# Side-chain changes in a nanobody against a polyvalent protein-associated domain

The nanobody covered a surface of helices, short strands and loops, where acidic side chains lay among small hydrophobic patches. This surface belonged to the large polyvalent protein-associated domain-containing protein from the Terrabacteria group. All structures and binding effects described here were computed, and none was measured.

Target sequence: MLTNEIVLKVFSDYLNRDTDFEVVLTSRGYTVMGFDNHRQDWNTVDYCPTPEALRDSLLNAYESFRELEITGGDRDLTEKEEAQIIEEQNALTALCEKEAAKCSS

Starting nanobody: QGQLVESGGGLVQPGGSLRLSCADAGDTFGLRSMAWYRQAPGKERELVARIFVPGTTYYADFVKGRFTISRDNAKSTLYLQMNSLKPEDTAMYYCARGKGLRRSSEYAYWGQGTRVTVSA

Structure prediction before any mutation:
């Protein structure tokens, strides 16, 4: 069974690299926060009431992070670069599923 | 439905201002990069501005501080504030959504566009 702990563990390396995203526990549950560099302040990006919602939110954040890393923002991804990010997202999803299967019953 | 609908275009005099809006009925608005592109007659479509999650922005060199991209996640709306408009800004302006590379095929990546005409 997928848990928030599994999701956070699987995504820990990404979260350590992406200093513009944080996951915090709020009165609304796990909450994804993004740092707006223009305002120099944190914004709520997503409220994640389930581990599946948290995983999906972090997969989307990961995609945006990798796009910015690869392109610098001044061009679109190539098809090869898109395929690379998809493979990375699939690996993260597969790891979540593998860890959830260990904890299921 | 994941439709992007642009509005706010029109005819303005040089030096005028317009604010373009893009309503996004998609399921994960705040979790996608978004952009404004433009296409003038006889020219290729070109990037105007891009905004990433969490809010990092990029502007094409020709913008020179005249335009500001922003989004309001609560309203699922992307904006382009355009100031100090010039005749060379005359173009069809398009809102674009990041593709959502995994499992999010079949989304419309582009709106239908809104026309901006800047004429003396």

Residues are numbered sequentially along each chain, without an antibody numbering scheme. All changes lay in the binder's three recognition loops, CDR1 to CDR3. Each variant was made from the best design so far, the incumbent, and compared with it.

## Arginine 32 to histidine and phenylalanine 52 to leucine

Arg32 in CDR1 hydrogen-bonded to target Asn60, while Phe52 in CDR2 rested against target Glu67, Leu68 and Gly73. With histidine and leucine in their places, predicted affinity fell sharply. No reliable pose emerged, so neither change could be singled out.

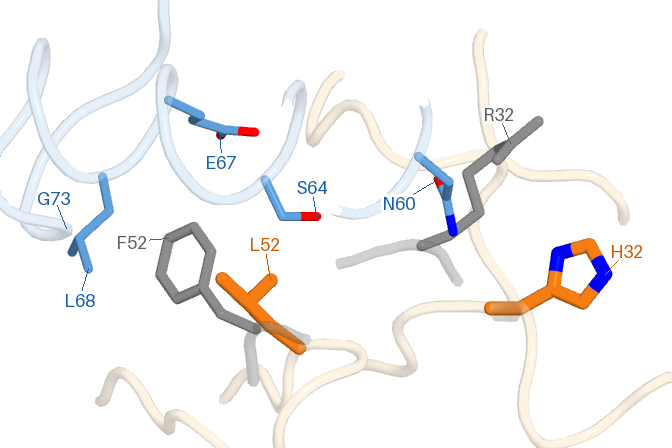
Arginine 32 to histidine and phenylalanine 52 to leucine, with old side chains gray, new ones orange, and target residues including Asn60, Glu67 and Leu68 blue. In every panel, a dashed line is a polar contact in that particular model; the text goes by what most predictions agree on, which may be fewer bonds.

## Leucine 31 to tyrosine and arginine 102 to aspartate

Leu31 in CDR1 touched target Val45, Asp46 and Asn60. Arg102 in CDR3 lay against target Leu59 and Gln89 and hydrogen-bonded to Asn60. The tyrosine and aspartate variant was inferior by the score. Its placement was uncertain, but reversing a positive charge near an acidic surface may have contributed.

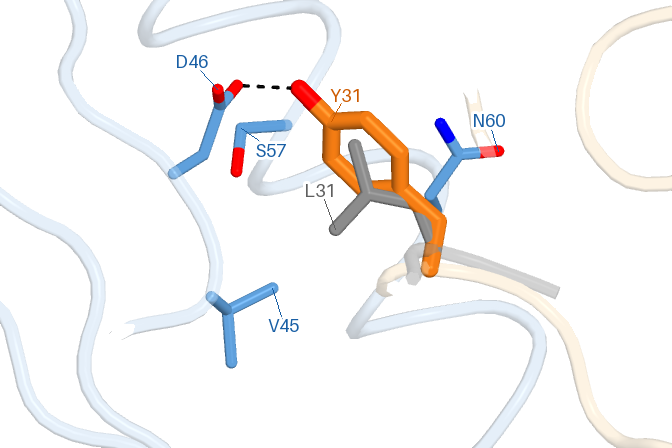
Leucine 31 to tyrosine, beside target Val45, Asp46, Ser57 and Asn60.

## Arginine 50 to tyrosine

Arg50 in CDR2 formed salt bridges with target Glu67 and Asp76 and a hydrogen bond to the Gly73 backbone. Tyrosine brought a large fall in predicted affinity. The complex could not be modelled reliably, plausibly because a neutral ring cannot replace a positive charge between two carboxylates.

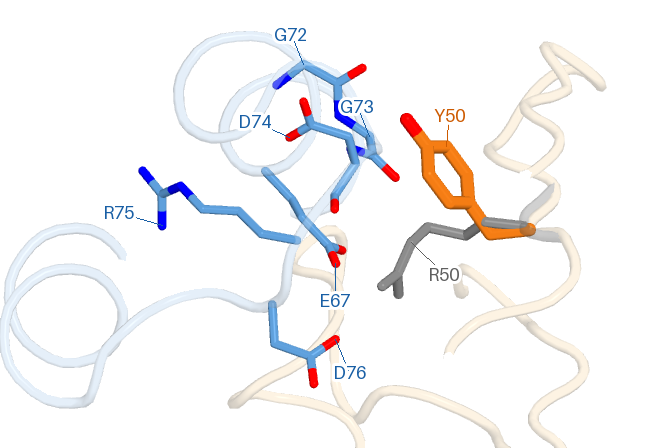
Arginine 50 to tyrosine, laid onto the incumbent's pose near target Glu67, Gly73 and Asp76.

## Glycine 100 to tyrosine and arginine 102 to methionine

In CDR3, tyrosine replaced Gly100, which grazed target Glu63, and methionine replaced Arg102, which met target Leu59, Asn60 and Gln89. Predicted affinity fell. Without a dependable pose, added bulk and lost charge both remained possible causes.

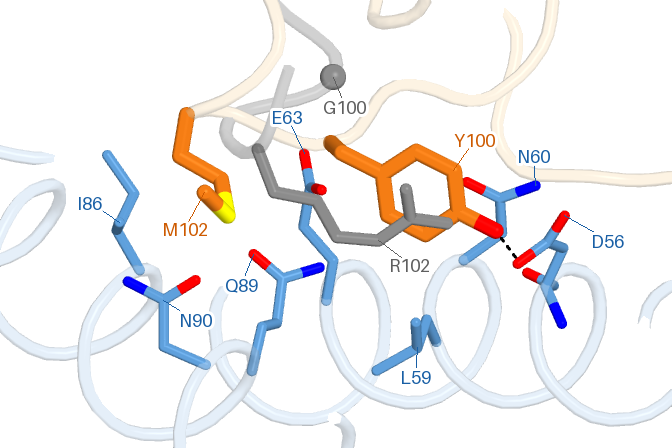
Glycine 100 to tyrosine and arginine 102 to methionine, near target Leu59, Asn60, Glu63 and Gln89.

## Phenylalanine 52 to valine and glycine 100 to tyrosine

Binder Phe52, lying on target Glu67, Leu68 and Gly73, became valine, and Gly100, at the edge of target Glu63, became tyrosine. By the score, the pair was far inferior. No trustworthy pose resulted. Valine may have been too short to cover the patch, although tyrosine could also have interfered.

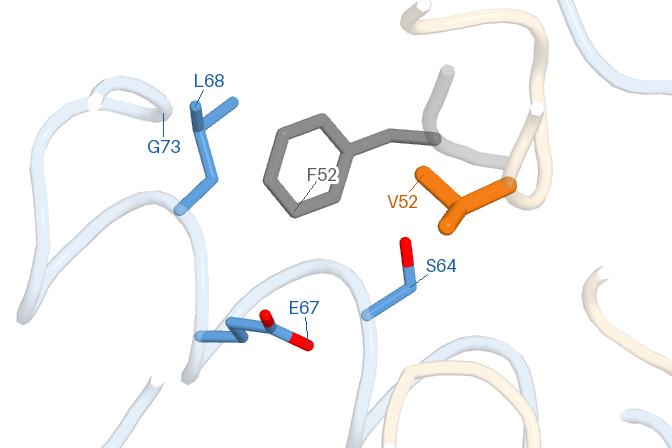
Phenylalanine 52 to valine, with target Ser64, Glu67, Leu68 and Gly73.

## Leucine 31 to tyrosine and phenylalanine 52 to methionine

Tyrosine replaced binder Leu31 beside target Val45, Asp46 and Asn60, and methionine replaced Phe52 beside target Glu67, Leu68 and Gly73. This variant proved inferior by the score. Its contacts were unresolved. Flexible methionine may have substituted poorly for a flat ring, but the two effects could not be separated.

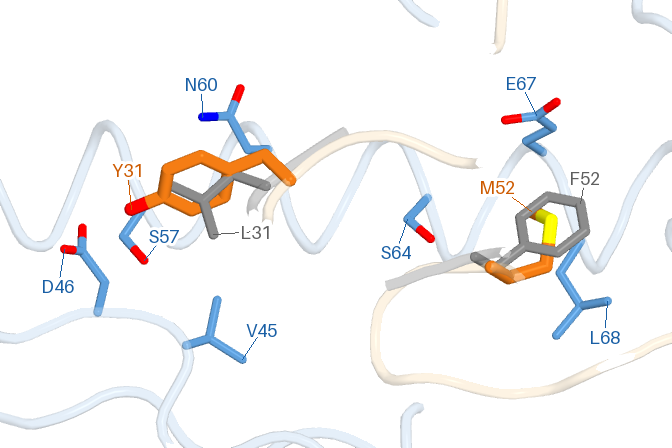
Leucine 31 to tyrosine and phenylalanine 52 to methionine, near target Val45, Asp46, Glu67 and Leu68.

## Leucine 31 to phenylalanine

Binder Leu31, in contact with target Val45, Asp46 and Asn60, became phenylalanine. Predicted affinity was about level, and the incumbent stayed. The ring kept those contacts and reached target Ser57. That gain was perhaps offset, since binder Val53 lost its backbone hydrogen bond to target Ser64 and binder Pro54 left target Gly34.

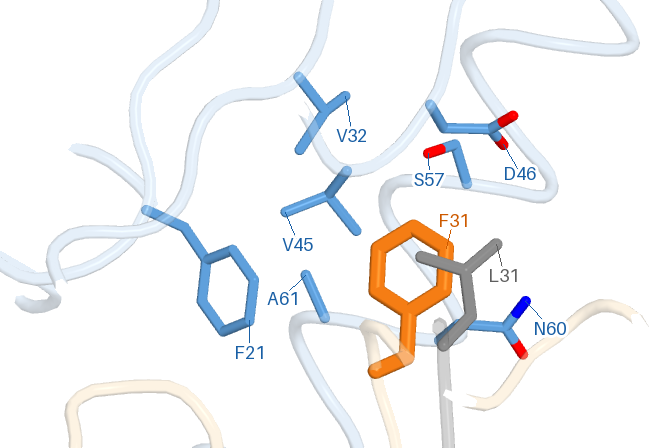
Leucine 31 to phenylalanine, among target Val45, Asp46, Ser57 and Asn60.

## Glycine 55 to serine

Gly55 in CDR2 had no lasting contact with the target. The serine variant was roughly equal by the score and was not kept. Ser55 hydrogen-bonded to the backbone of target Phe35 and touched Asp36, but binder Arg32 lost its bond to target Asn60, possibly cancelling the benefit.

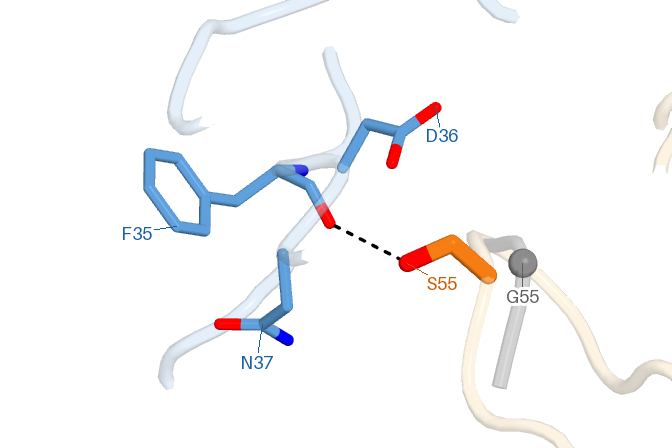
Glycine 55 to serine, beside target Phe35, Asp36 and Asn37.

## Serine 33 to valine and glycine 55 to serine

Ser33 in CDR1, which hydrogen-bonded to target Glu67, became valine, and the unengaged Gly55 again became serine. Predicted affinity rose, and this variant became the incumbent.

Val33 settled against target Ser64, Ser55 again engaged target Phe35 and Asp36, and binder Arg50 gained a hydrogen bond to the backbone of target Arg75. Since Ser55 alone had made little difference, the rise probably came from valine's packing, by itself or in concert with the serine.

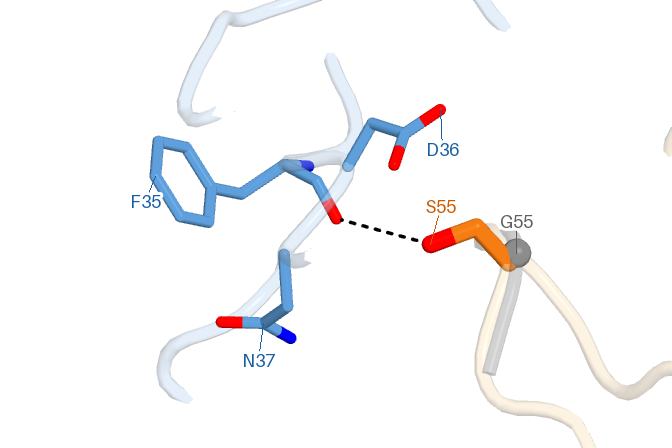
Glycine 55 to serine in the paired variant, with target Phe35, Asp36 and Asn37.

## Lysine 99 to arginine and glycine 100 to asparagine

In CDR3, Lys99 formed a salt bridge with target Glu82, and Gly100 brushed target Glu63. Arginine and asparagine left predicted affinity about unchanged and were not adopted. Arg99 preserved the bridge, while Asn100 lightly touched target Asn60 and Glu63. Binder Arg32, Tyr37 and Arg50 each lost a hydrogen bond.

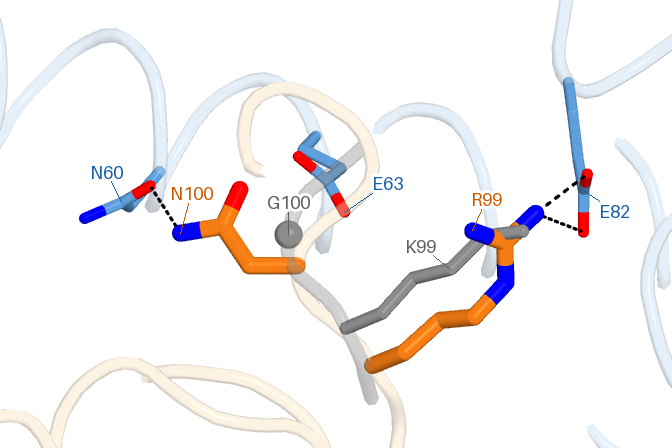
Lysine 99 to arginine and glycine 100 to asparagine, near target Asn60, Glu63 and Glu82.

## Leucine 31 to tyrosine

Binder Leu31 now lay against target Val45, Asp46, Ser57 and Asn60. With tyrosine as the only change, predicted affinity fell. The ring touched the same residues, so the contacts gave no explanation. As phenylalanine had been tolerated in the starting design, the extra hydroxyl may have been costly to bury.

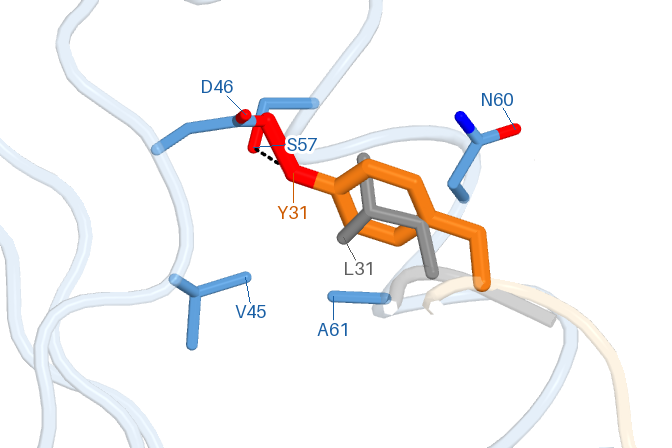
Leucine 31 to tyrosine alone, with target Val45, Asp46, Ser57 and Asn60.

## Arginine 32 to tyrosine and lysine 99 to aspartate

Binder Arg32, bonded to target Asn60, became tyrosine, and Lys99, paired with target Glu82, became aspartate. The result was inferior by the score. Tyr32 only grazed Asn60, and Asp99 found no steady partner. Framework Tyr37 and Leu47 also parted from target Asp76 and Asp74. Losing positive charge probably weakened the modelled attraction to this acidic surface.

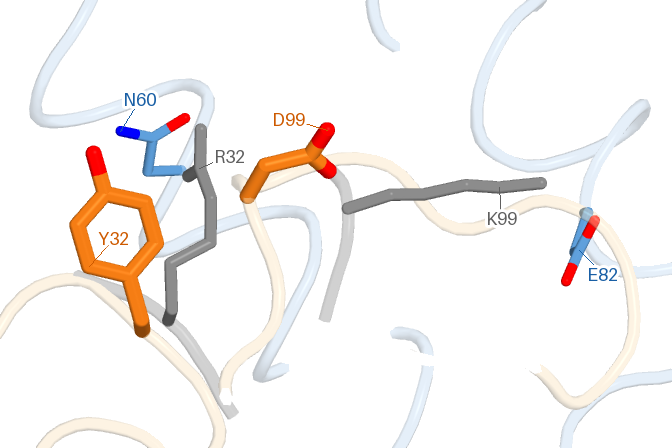
Arginine 32 to tyrosine and lysine 99 to aspartate, with target Asn60 and Glu82.

## Proline 54 to aspartate

Pro54 in CDR2 nestled against target Asp20, Phe21 and Gly34. When it became aspartate, predicted affinity fell steeply. No credible pose was found. A carboxylate might be repelled by Asp20, and removing proline might also loosen the loop.

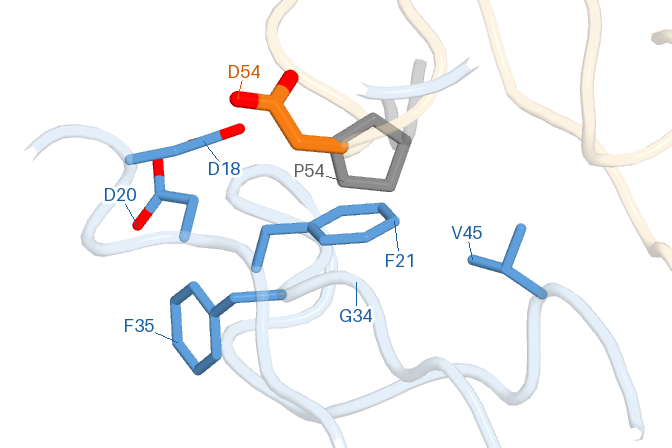
Proline 54 to aspartate, near target Asp20, Phe21 and Gly34.

## Valine 53 to histidine

Val53 in CDR2 contacted target Phe21 and Ser64, and its backbone hydrogen-bonded to the latter. Histidine was inferior by the score. It kept that bond and touched target Phe21, Val45 and Ala61, while binder Leu31 also reached Ala61. However, binder Arg32, Leu47 and Arg50 each lost a contact, suggesting that the larger ring shifted the nanobody.

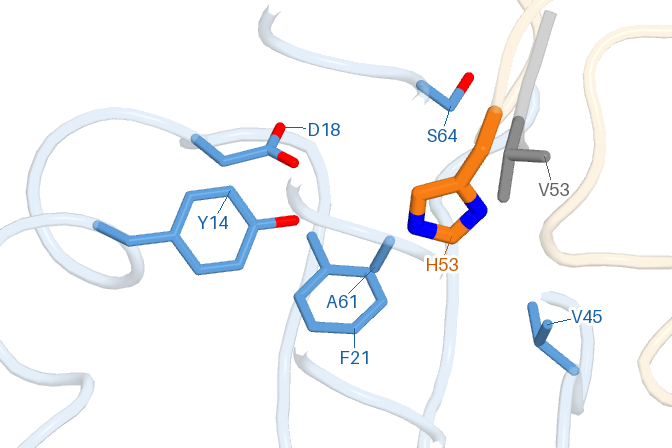
Valine 53 to histidine, among target Phe21, Val45, Ala61 and Ser64.

## Glycine 100 to asparagine

Binder Gly100, in marginal contact with target Glu63, became asparagine on its own. The variant was superior by the score and became the incumbent.

Asn100 only skimmed target Asn60 and Glu63. Binder Arg102 gained a hydrogen bond to Asn60, while binder Tyr37 and Arg50 lost theirs to target Asp76 and Arg75. These contacts did not clearly explain the gain, though replacing flexible glycine may have steadied CDR3. Arginine at 99 had apparently masked the benefit earlier.

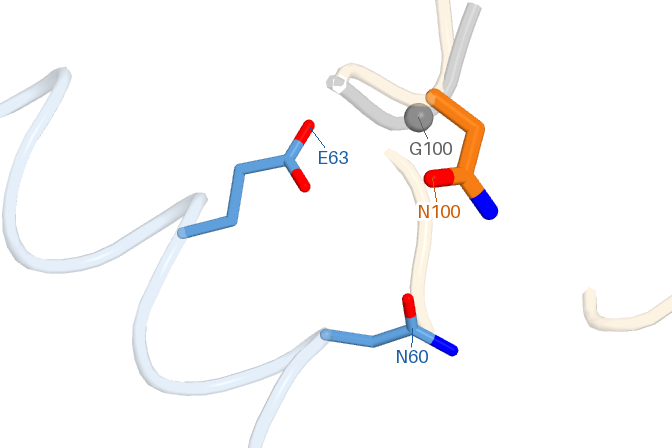
Glycine 100 to asparagine, beside target Asn60 and Glu63.

## Lysine 99 to asparagine

Asparagine replaced binder Lys99, the salt-bridge partner of target Glu82. A fall in predicted affinity followed. Asn99 still hydrogen-bonded to Glu82, which suggested that a neutral bond was worth less here than a charge pair.

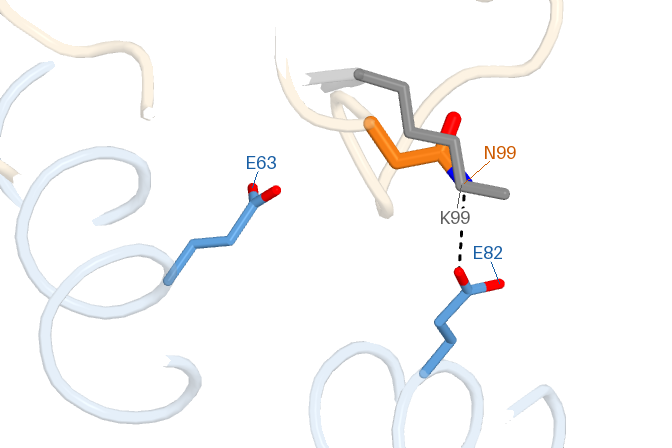
Lysine 99 to asparagine, with target Glu63 and Glu82.

## Lysine 99 to aspartate

The same lysine, bridged to target Glu82, was next changed to aspartate. By the score, this variant was inferior. Asp99 lost the bridge and scarcely reached target Glu63, consistent with a short acidic side chain being unsuited to neighbouring glutamates.

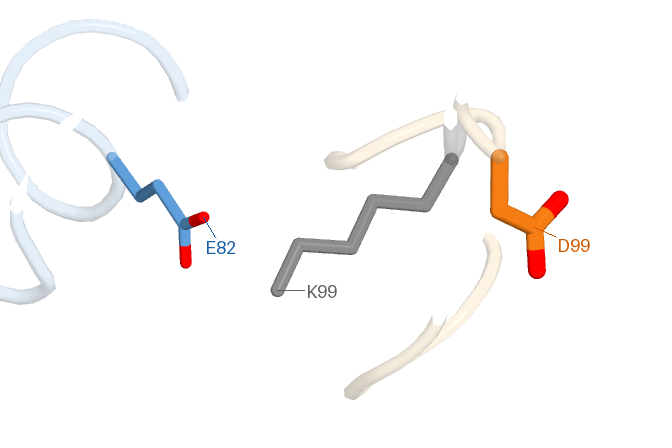
Lysine 99 to aspartate, near target Glu82.

## Valine 33 to serine and phenylalanine 52 to tyrosine

Binder Val33, resting on target Ser64, reverted to serine, and Phe52, on target Glu67, Leu68 and Gly73, became tyrosine. Predicted affinity fell by a wide margin. Tyr52 kept the ring's contacts, but Ser33 only brushed Glu67, and binder Leu31 left target Ser57. Lost valine packing, the added ring hydroxyl or both may have been responsible.

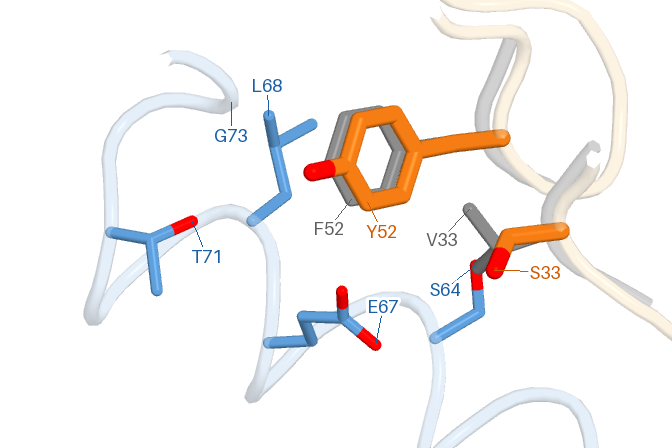
Valine 33 to serine and phenylalanine 52 to tyrosine, with target Ser64, Glu67, Leu68 and Gly73.

## Proline 54 to tyrosine and leucine 101 to lysine

Binder Pro54 touched target Asp20, Phe21 and Gly34. Leu101 in CDR3 sat among target Glu63, Glu82, Ile85 and Ile86, with its backbone hydrogen-bonded to Glu63. Together, tyrosine and lysine were far inferior by the score.

Tyr54 retained only Phe21, and Lys101 only Glu82 and Ile86. Binder Ser55 lost a bond to the backbone of target Asn37, although binder Tyr37 regained target Asp76. Poorer packing at either site could account for the fall.

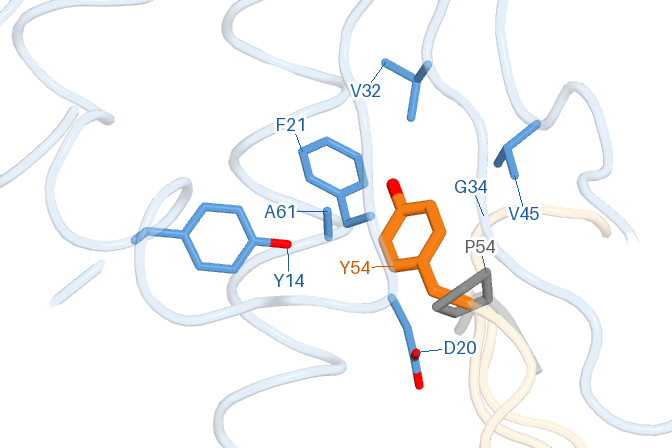
Proline 54 to tyrosine, near target Asp20, Phe21 and Gly34.

## The resulting design and the target's preferences

The best design carried serine 33 to valine, glycine 55 to serine and glycine 100 to asparagine. It was far superior to the start by the score, and its interface was predicted with moderate confidence.

Final nanobody: QGQLVESGGGLVQPGGSLRLSCADAGDTFGLRVMAWYRQAPGKERELVARIFVPSTTYYADFVKGRFTISRDNAKSTLYLQMNSLKPEDTAMYYCARGKNLRRSSEYAYWGQGTRVTVSA

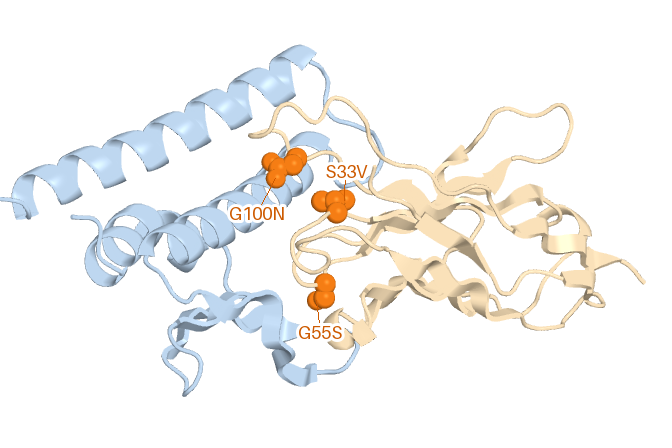
The final complex, with the target pale blue, the binder pale orange and side chains that differ from the start as orange spheres.

The predictions favored positive binder residues facing target carboxylates, with Arg50 at Asp76 and Lys99 at Glu82. They also favored keeping Arg32 and Arg102 near target Asn60, although these were replaced only alongside other changes.

For packing, the predictions favored nonpolar binder side chains: leucine or phenylalanine at 31 against target Val45, valine at 33 and 53 against target Ser64, and proline at 54 against target Phe21. Paired changes gave less direct support to Phe52 on target Leu68 and Leu101 on target Ile85 and Ile86. Small polar residues suited binder positions 55 and 100, though serine at 55 brought no gain alone.

The predictions disfavored aspartate at 54 or 99, loss of positive charge at 50 or 99, and polar rings in place of the aliphatic side chains at 31 and 53.